A tyrosine stands out among the leucines of one helix in the target, a T6SS transcription factor RovC-like DNA binding domain-containing protein from Alphaproteobacteria. That helix, a second leucine-rich helix and the N-terminal loop make up most of the site for the nanobody considered here. Nothing below is measured: all structures and binding effects are computed predictions.

Target sequence: MSKPELNPEIADDVPWSETITDYDERHLIVYLRLLDAVAAGASDEAMSRTVLGIDPTREAERARNALASHLRRARWMSEKGYRHLLNAGAH

Starting nanobody: QLQLVESGGGLVQAGGSMRLSCAASGSSDYNLVGWHRQAPGKQRELVAAIMSSATNLDDSVKGRFTISRDNTKNTVYLQMNSLKVEDTAVYYCARLDLSNLLKLYWGQGTQVTVSS

Predicted structure:
Amino acid sequence: MSKPELNPEIADDVPWSETITDYDERHLIVYLRLLDAVAAGASDEAMSRTVLGIDPTREAERARNALASHLRRARWMSEKGYRHLLNAGAH
Amino acid sequence: QLQLVESGGGLVQAGGSMRLSCAASGSSDYNLVGWHRQAPGKQRELVAAIMSSATNLDDSVKGRFTISRDNTKNTVYLQMNSLKVEDTAVYYCARLDLSNLLKLYWGQGTQVTVSS
């Protein structure tokens, strides 16, 4: 299992799977930061800039698309993916 | 390094309530916590999880159990209400430390026994 990174490179679109991917393993901290930011009422601009490191005034379309895909993946992680992570080594 | 201290188990009558605690030593701002249980002769099953502010409960305990976190104590709680005999199991806390090699840590387990 890959180690989660504090500042991983951000893809334009999250590779989607019904299971945990290598991309997910490296980006778990990003997903947690996004879930926390949503719960705190952060704006899309703030999340793109501070969590994804994408400047929405310079790369507006990329910021919007990357944020949407990562938010979608973070929600899936909290709803479904967490079981894969917590059951690793459970037998 | 994450160390887990579980507490709160014991004997309770059906219909009663009990709260389990899972306290972690060591520091991590980023973790995923689950409560599992293993009844005699059955496989260990995940019954509750908390990821950031998002909580999830297995259908078998939904509406009766609640999972919560106190970040100031780095402690996760499992509140169990309306307990049934079939809730009898050893309950285990598991923590996934995302800041340290994505390692899954297990507590020693605490027995919950629900008498009819």
């Amino acid at each position: 299992m890959s180690k989660p990174e504090l500042n991983p490179e951000i893809a334009d679109d999250v590779p989607w799977s019904e299971t945990i991917t290598d991309y997910d393993e490296r980006h778990l901290i990003v997903y947690l930061r996004l879930l926390d930011a949503v719960a705190a009422g952060a704006s899309d601009e703030a999340m793109s800039r501070t969590v994804l490191g994408i400047d929405p005034t310079r790369e507006a379309e990329r910021a919007r698309n990357a944020l949407a895909s990562h938010l979608r993946r973070a929600r899936w992680m909290s709803e479904k993916g967490y079981r894969h992570l917590l059951n690793a080594g459970a037998h | 390094q994450l160390q887990l201290v579980e507490s709160g188990g014991g004997l309770v009558q059906a219909g009663g309530s009990m709260r389990l605690s899972c306290a972690a030593s060591g520091s991590s701002d980023y973790n995923l916590v689950g409560w599992h249980r293993q009844a005699p002769g059955k496989q260990r099953e995940l019954v509750a999880a908390i990821m950031s502010s998002a909580t999830n409960l297995d259908d078998s305990v939904k509406g009766r159990f609640t999972i919560s976190r106190d970040n100031t104590k780095n402690t996760v709680y499992l509140q169990m209400n309306s307990l049934k005999v079939e809730d009898t199991a050893v309950y285990y806390c598991a923590r996934l430390d995302l800041s340290n090699l994505l390692k899954l840590y297990w507590g020693q387990g605490t027995q919950v026994t629900v008498s009819s």

Residues are numbered sequentially along each chain, not by an antibody scheme. Each mutant is compared with the parent sequence, meaning the best design so far, and its changes are carried forward only if it scores above that parent.

Q: What happens when the binder takes Y30E in CDR1 and S52H in CDR2?

A: Computed binding goes down sharply. Binder Tyr30 lies against target Ile29 and Leu32, whereas glutamate, a poor match for nonpolar side chains, finds no lasting contact. Binder His52 keeps the serine's hydrogen bond to target Asp36 but leaves target Leu35. Either change could be responsible.

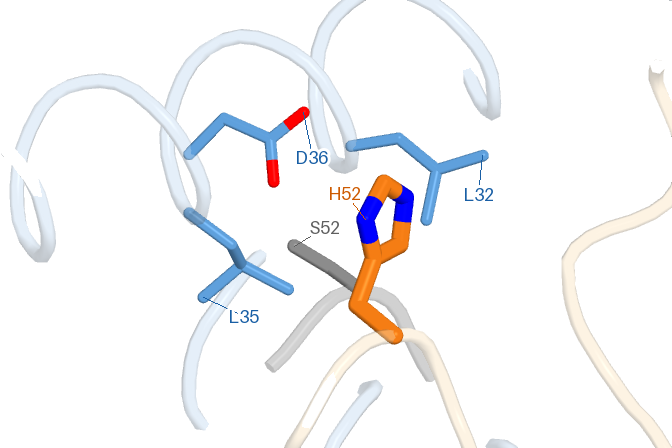
S52H beside target Leu32, Leu35 and Asp36, with the old side chain gray, the new one orange and target residues blue. These views use one predicted model apiece and draw its polar contacts as dashes; the text follows the consensus of the predictions, so the two can differ.

Q: How does S52D fare on its own?

A: It scores below the parent sequence. The serine's hydrogen bond to target Asp36 gives way to a close approach between negative charges, and contact with target Leu35 goes. Repulsion is the likely cost, even though binder Ser53 picks up a hydrogen bond to Asp36.

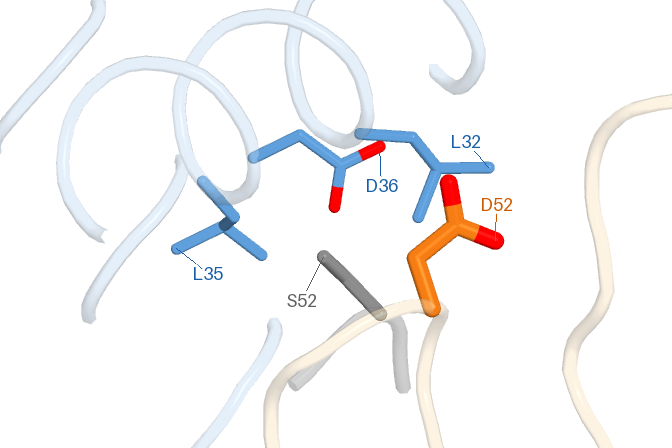
S52D with target Leu32, Leu35 and Asp36.

Q: What does A49V do in CDR2?

A: The predicted effect is about neutral. Alanine touches target Tyr82, while the larger valine meets target Leu86, and binder Leu32 loses target Leu85. This looks like an even trade of nonpolar contacts, and alanine stays.

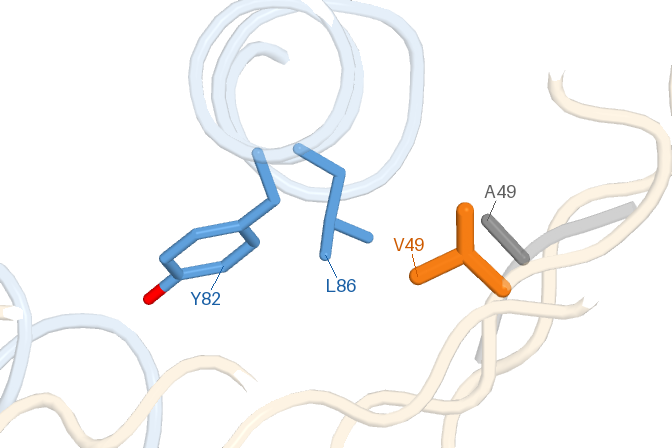
A49V near target Tyr82 and Leu86.

Q: How does a mutant with Y30I in CDR1 and M51H in CDR2 compare?

A: It is predicted to bind more weakly. Isoleucine fails to hold the tyrosine's contacts with target Ile29 and Leu32. The flexible binder Met51 spans both helices, touching target Leu32, Leu35, Met77 and Ser78. Histidine hydrogen-bonds to the Ser78 backbone and meets target Tyr82, but gives up the rest. Lost nonpolar packing at either position could explain the drop.

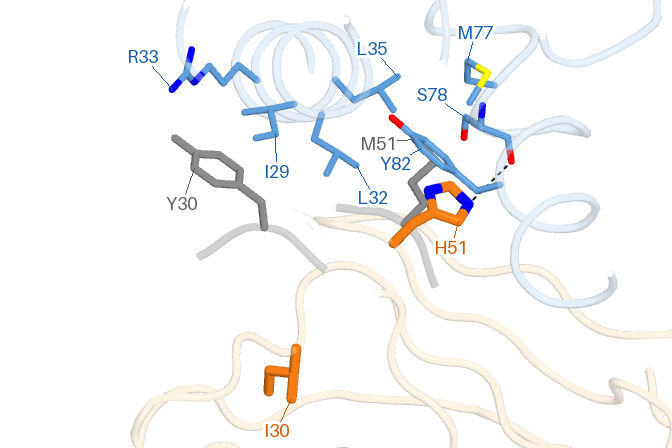
M51H and Y30I among target residues including Ile29, Leu32, Leu35, Met77, Ser78 and Tyr82.

Q: What follows from L32I in the binder's CDR1?

A: Computed binding goes up, and L32I enters the parent sequence. The leucine touches target Tyr82, Leu85 and Leu86; isoleucine keeps Leu86 and reaches target Leu28 and Leu32 on the other helix. Elsewhere, target Asp36 gains hydrogen bonds from binder Ser53 and a salt bridge from framework Arg69, although binder Leu98 leaves target Leu32. Isoleucine branches closer to the backbone, which may seat the binder differently.

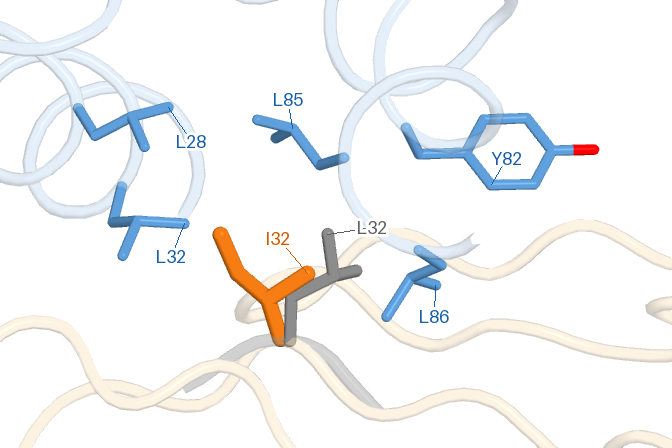
L32I with target Leu28, Leu32, Tyr82, Leu85 and Leu86.

Q: What is the effect of S99R in CDR3?

A: The mutant scores about level with the parent sequence and is set aside. Serine and arginine both only graze target Lys3, so the added charge has little to act on. Binder Tyr30 loses its packing against target Arg33 at no evident net cost.

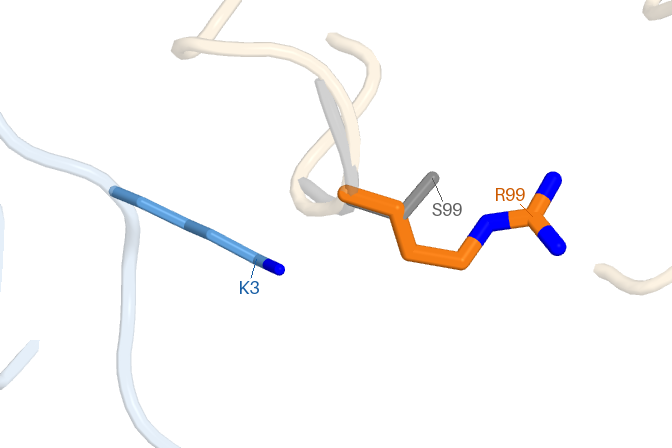
S99R near target Lys3.

Q: Where does A54L, in CDR2, leave the design?

A: Its predicted effect is negative. Alanine merely brushes target Ser78, while leucine rests against both Ser78 and target Leu35. However, binder Ser52 loses its packing and hydrogen bond with target Leu32, and the backbone of binder Ser53 releases target Asp36. The extra bulk seems to gain contact at its neighbors' expense.

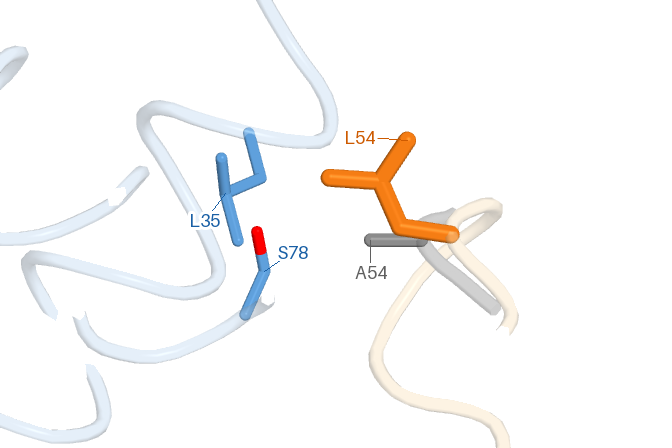
A54L beside target Leu35 and Ser78.

Q: What comes of pairing S53K in CDR2 with L104G in CDR3?

A: The pair scores far below the parent sequence. Binder Ser53 hydrogen-bonds to target Asp36 through both backbone and side chain; lysine, despite its complementary charge, hardly reaches it. Binder Gly104 forms a backbone hydrogen bond with target Gly89 but has no side chain to cover target Leu86 as leucine does. The two losses cannot be weighed separately.

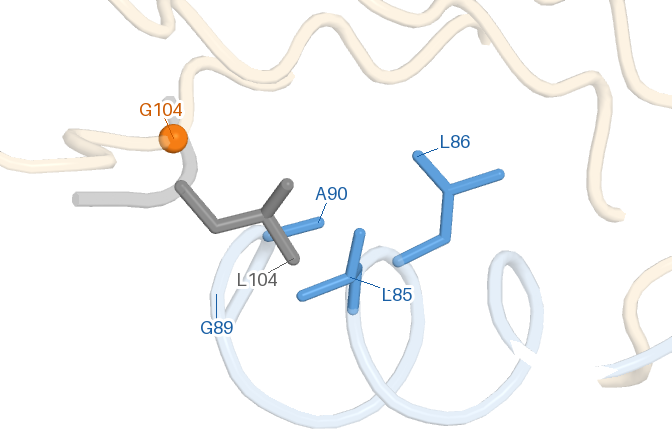
L104G with target Leu85, Leu86, Gly89 and Ala90.

Q: How do S52G in CDR2 and S99R in CDR3 fare together?

A: This mutant is predicted to bind more tightly, and both changes are kept. Glycine gives up the serine's hydrogen bonds to target Asp36 and the target Leu32 backbone, while binder Arg99 now meets target Ile29. Binder Ala54 gains target Leu35, and binder Asn56 hydrogen-bonds to target Tyr82, though some packing elsewhere is lost. Since S99R alone is neutral, glycine probably matters, by itself or with the arginine, perhaps by letting CDR2 settle.

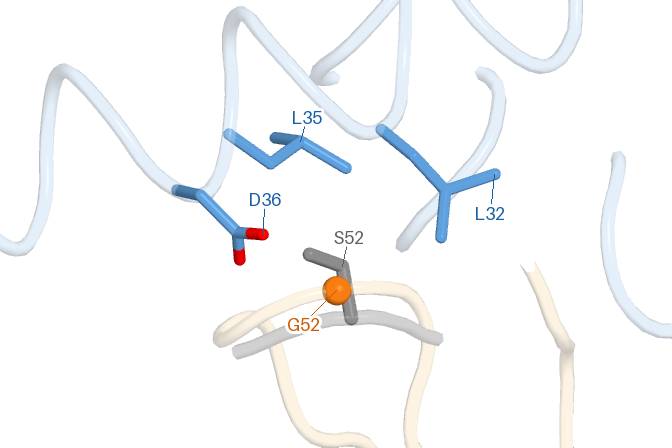
S52G beside target Leu32, Leu35 and Asp36.

Q: What does N56R do in CDR2?

A: Computed binding goes down. Asparagine lies against target Tyr82 and hydrogen-bonds to it. Arginine bonds to target Ser78 instead and stretches along Glu79 and Tyr82 on that helix, while binder Ala54 loses target Leu35. With gains as well as losses, the contacts do not clearly explain the decline.

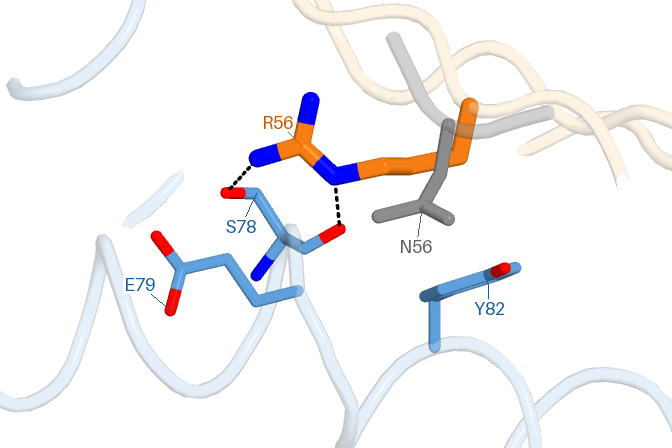
N56R with target Ser78, Glu79 and Tyr82.

Q: How does N31R, in CDR1, compare with the parent sequence?

A: It scores below it. Arginine makes fuller contact with target Leu32 than asparagine does, but binder Tyr30 loses target Leu6 and Ile29, and binder Leu98 also leaves Ile29. Disturbing that nonpolar patch plausibly outweighs the gains.

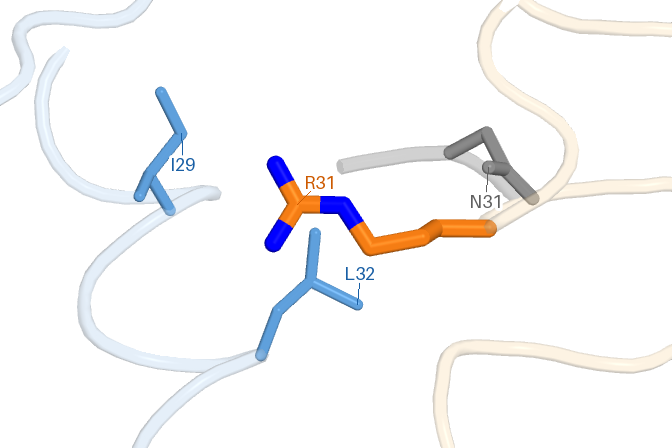
N31R near target Ile29 and Leu32.

Q: What happens when L102G removes a CDR3 side chain?

A: Computed binding is essentially unchanged, and leucine stays. In this parent it only skims target Met1, Lys3 and Pro4, and glycine remains similarly loose against that loop. There appears to be little to lose here.

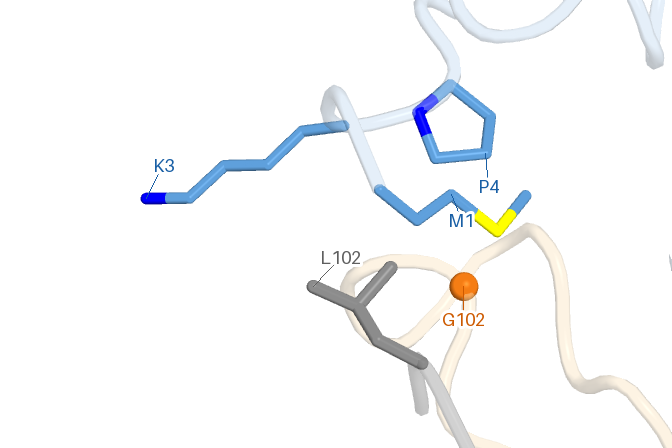
L102G with target Met1, Lys3 and Pro4.

Q: What results from Y30W in CDR1 with A49R in CDR2?

A: The predicted effect is strongly negative. Tryptophan keeps none of the tyrosine's contacts with target Leu6, Ile29 and Arg33, including a hydrogen bond to Arg33. Binder Arg49 still touches target Tyr82 and bonds to the target Glu79 backbone, but the whole binder shifts, and its Ile32 and Leu46 come off target Leu86. Either larger side chain may be hard to accommodate.

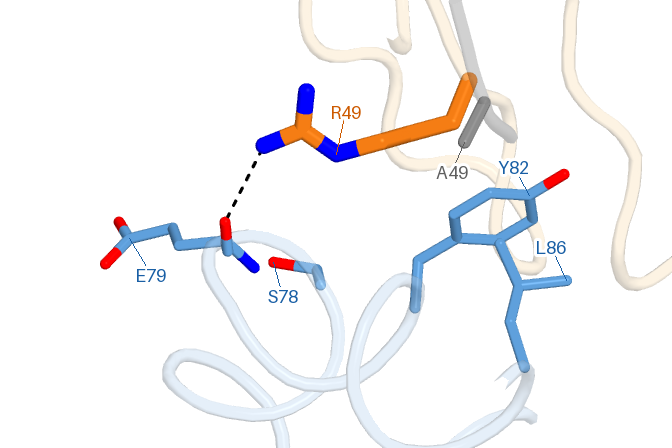
A49R among target Ser78, Glu79, Tyr82 and Leu86.

Q: What if I32L returns leucine to the binder's CDR1?

A: The mutant is predicted to bind much more weakly. Isoleucine here touches target Leu86, and leucine adds target Tyr82 and Leu85, while binder Leu98 loses target Ile29. Both directions of this swap favor isoleucine, suggesting that its shape matters more than how many residues it touches.

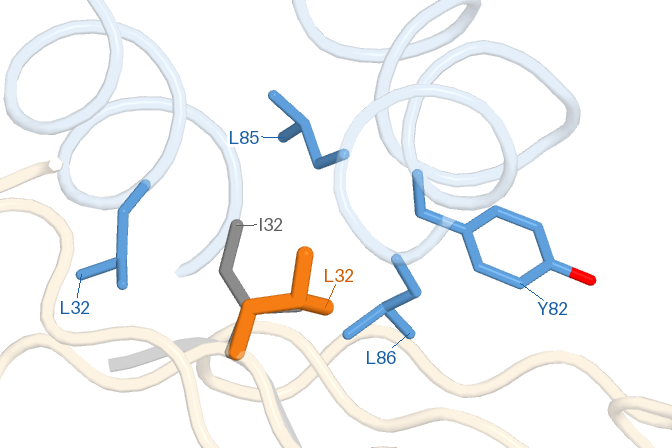
I32L with target Leu32, Tyr82, Leu85 and Leu86.

Q: How do L102I and L104I fare in CDR3?

A: They score about the same as the parent sequence, which keeps its leucines. Binder Ile102 sits more closely against target Met1 and Pro4, and binder Ile104 retains target Leu86 while adding Gly89 just beyond it. Similar nonpolar side chains seem to do much the same job.

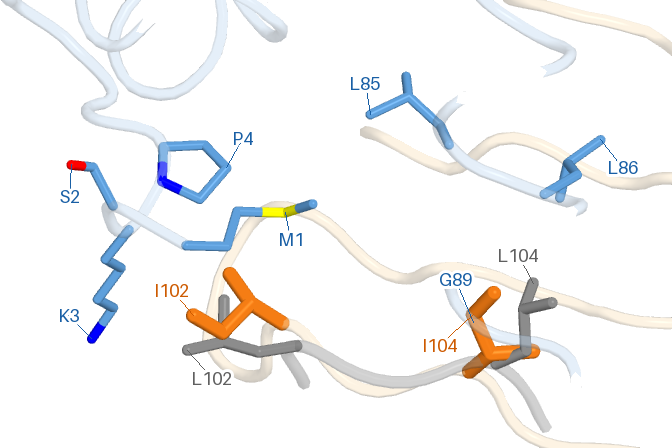
L102I and L104I with target residues including Met1, Pro4, Leu86 and Gly89.

Q: What is the effect of N31Y in CDR1?

A: The predicted effect is positive, and N31Y joins the parent sequence. Tyrosine, like asparagine, scarcely contacts target Leu32. Binder Leu102 gains target Glu25 and Leu28, but it also does so with N31R, which scores lower. The contacts therefore leave this improvement unexplained.

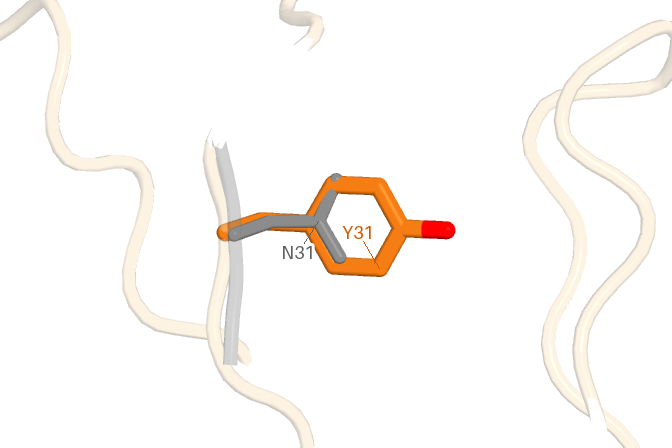
N31Y, with no target residue close enough to be drawn.

Q: What comes of combining G52F in CDR2 with L102R in CDR3?

A: Computed binding goes down. Phenylalanine presses against target Leu32 and Asp36, which glycine only brushes, and neighboring binder Met51 loses target Leu35 and Met77. Arginine keeps target Met1 but drops the leucine's contacts with target Pro4, Glu25 and Leu28. Crowding would fit the other results at binder position 52, though L102R may contribute.

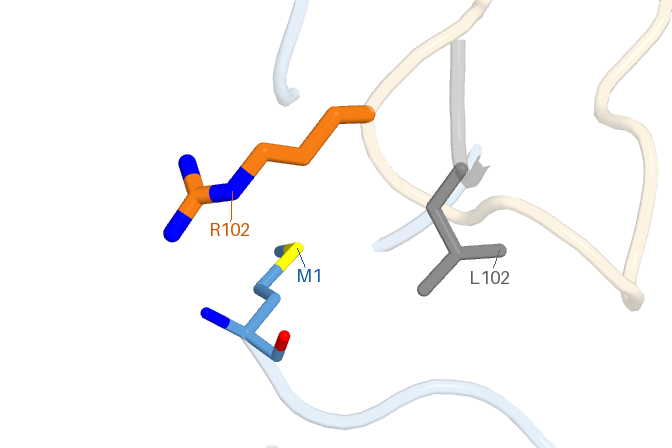
L102R near target Met1, with the old binder laid onto the new pose.

Q: How does N56R fare now that the parent sequence carries Tyr31?

A: It scores about level, so asparagine remains. Arginine again lies along target Ser78, Glu79 and Tyr82 without the hydrogen bond to Tyr82, while binder Ser53 gains a bond to the target Leu35 backbone. The predicted cost of this change apparently depends on its background.

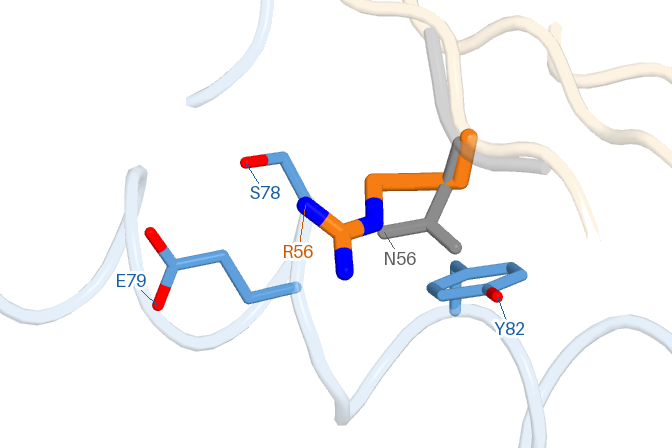
N56R beside target Ser78, Glu79 and Tyr82.

The best design overall carries N31Y, L32I, S52G and S99R. It scores far above the starting nanobody, and its interface is predicted with confidence.

Final sequence: QLQLVESGGGLVQAGGSMRLSCAASGSSDYYIVGWHRQAPGKQRELVAAIMGSATNLDDSVKGRFTISRDNTKNTVYLQMNSLKVEDTAVYYCARLDLRNLLKLYWGQGTQVTVSS

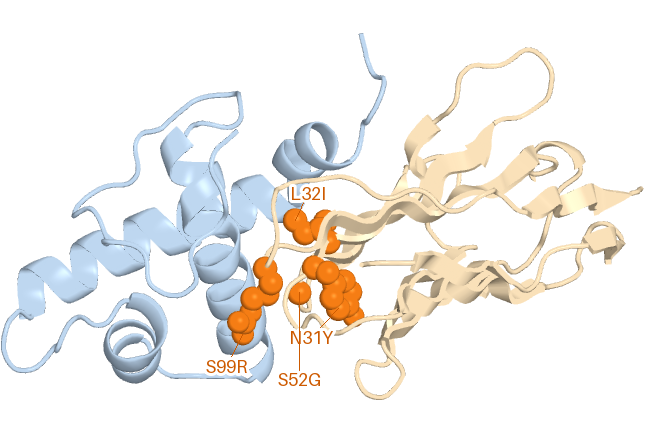
The whole final complex, with the target pale blue, the binder pale orange and side chains that differ from the start as orange spheres.

The predictions favor a binder that covers both target helices with well-fitted, largely nonpolar side chains. Binder Tyr30 lies on target Leu6, Ile29 and Arg33, a flexible Met51 on target Leu32, Leu35 and Met77, and Leu98 on target Pro4, Leu28, Ile29 and Leu32. Binder Ile32, His36, Leu46 and Leu104 surround target Leu86, and binder Leu96 covers target Leu85. Isoleucine over leucine at binder position 32 is the best-supported single preference.

Polar contacts complete the modelled interface: binder Ser53 and Arg69 engage target Asp36, binder Asn56 hydrogen-bonds to target Tyr82, and binder Asp58 pairs with target Arg83. Within the binder, the predictions favor small residues at positions 52 and 54 and, for unclear reasons, tyrosine at 31, while 99 and 102 tolerate some variation.

They disfavor a negative charge beside target Asp36, and added bulk that wins a contact by displacing its neighbors. Every mutant replacing binder Tyr30, Met51 or Ser53 also scores lower, although each carries a second change that may share the blame.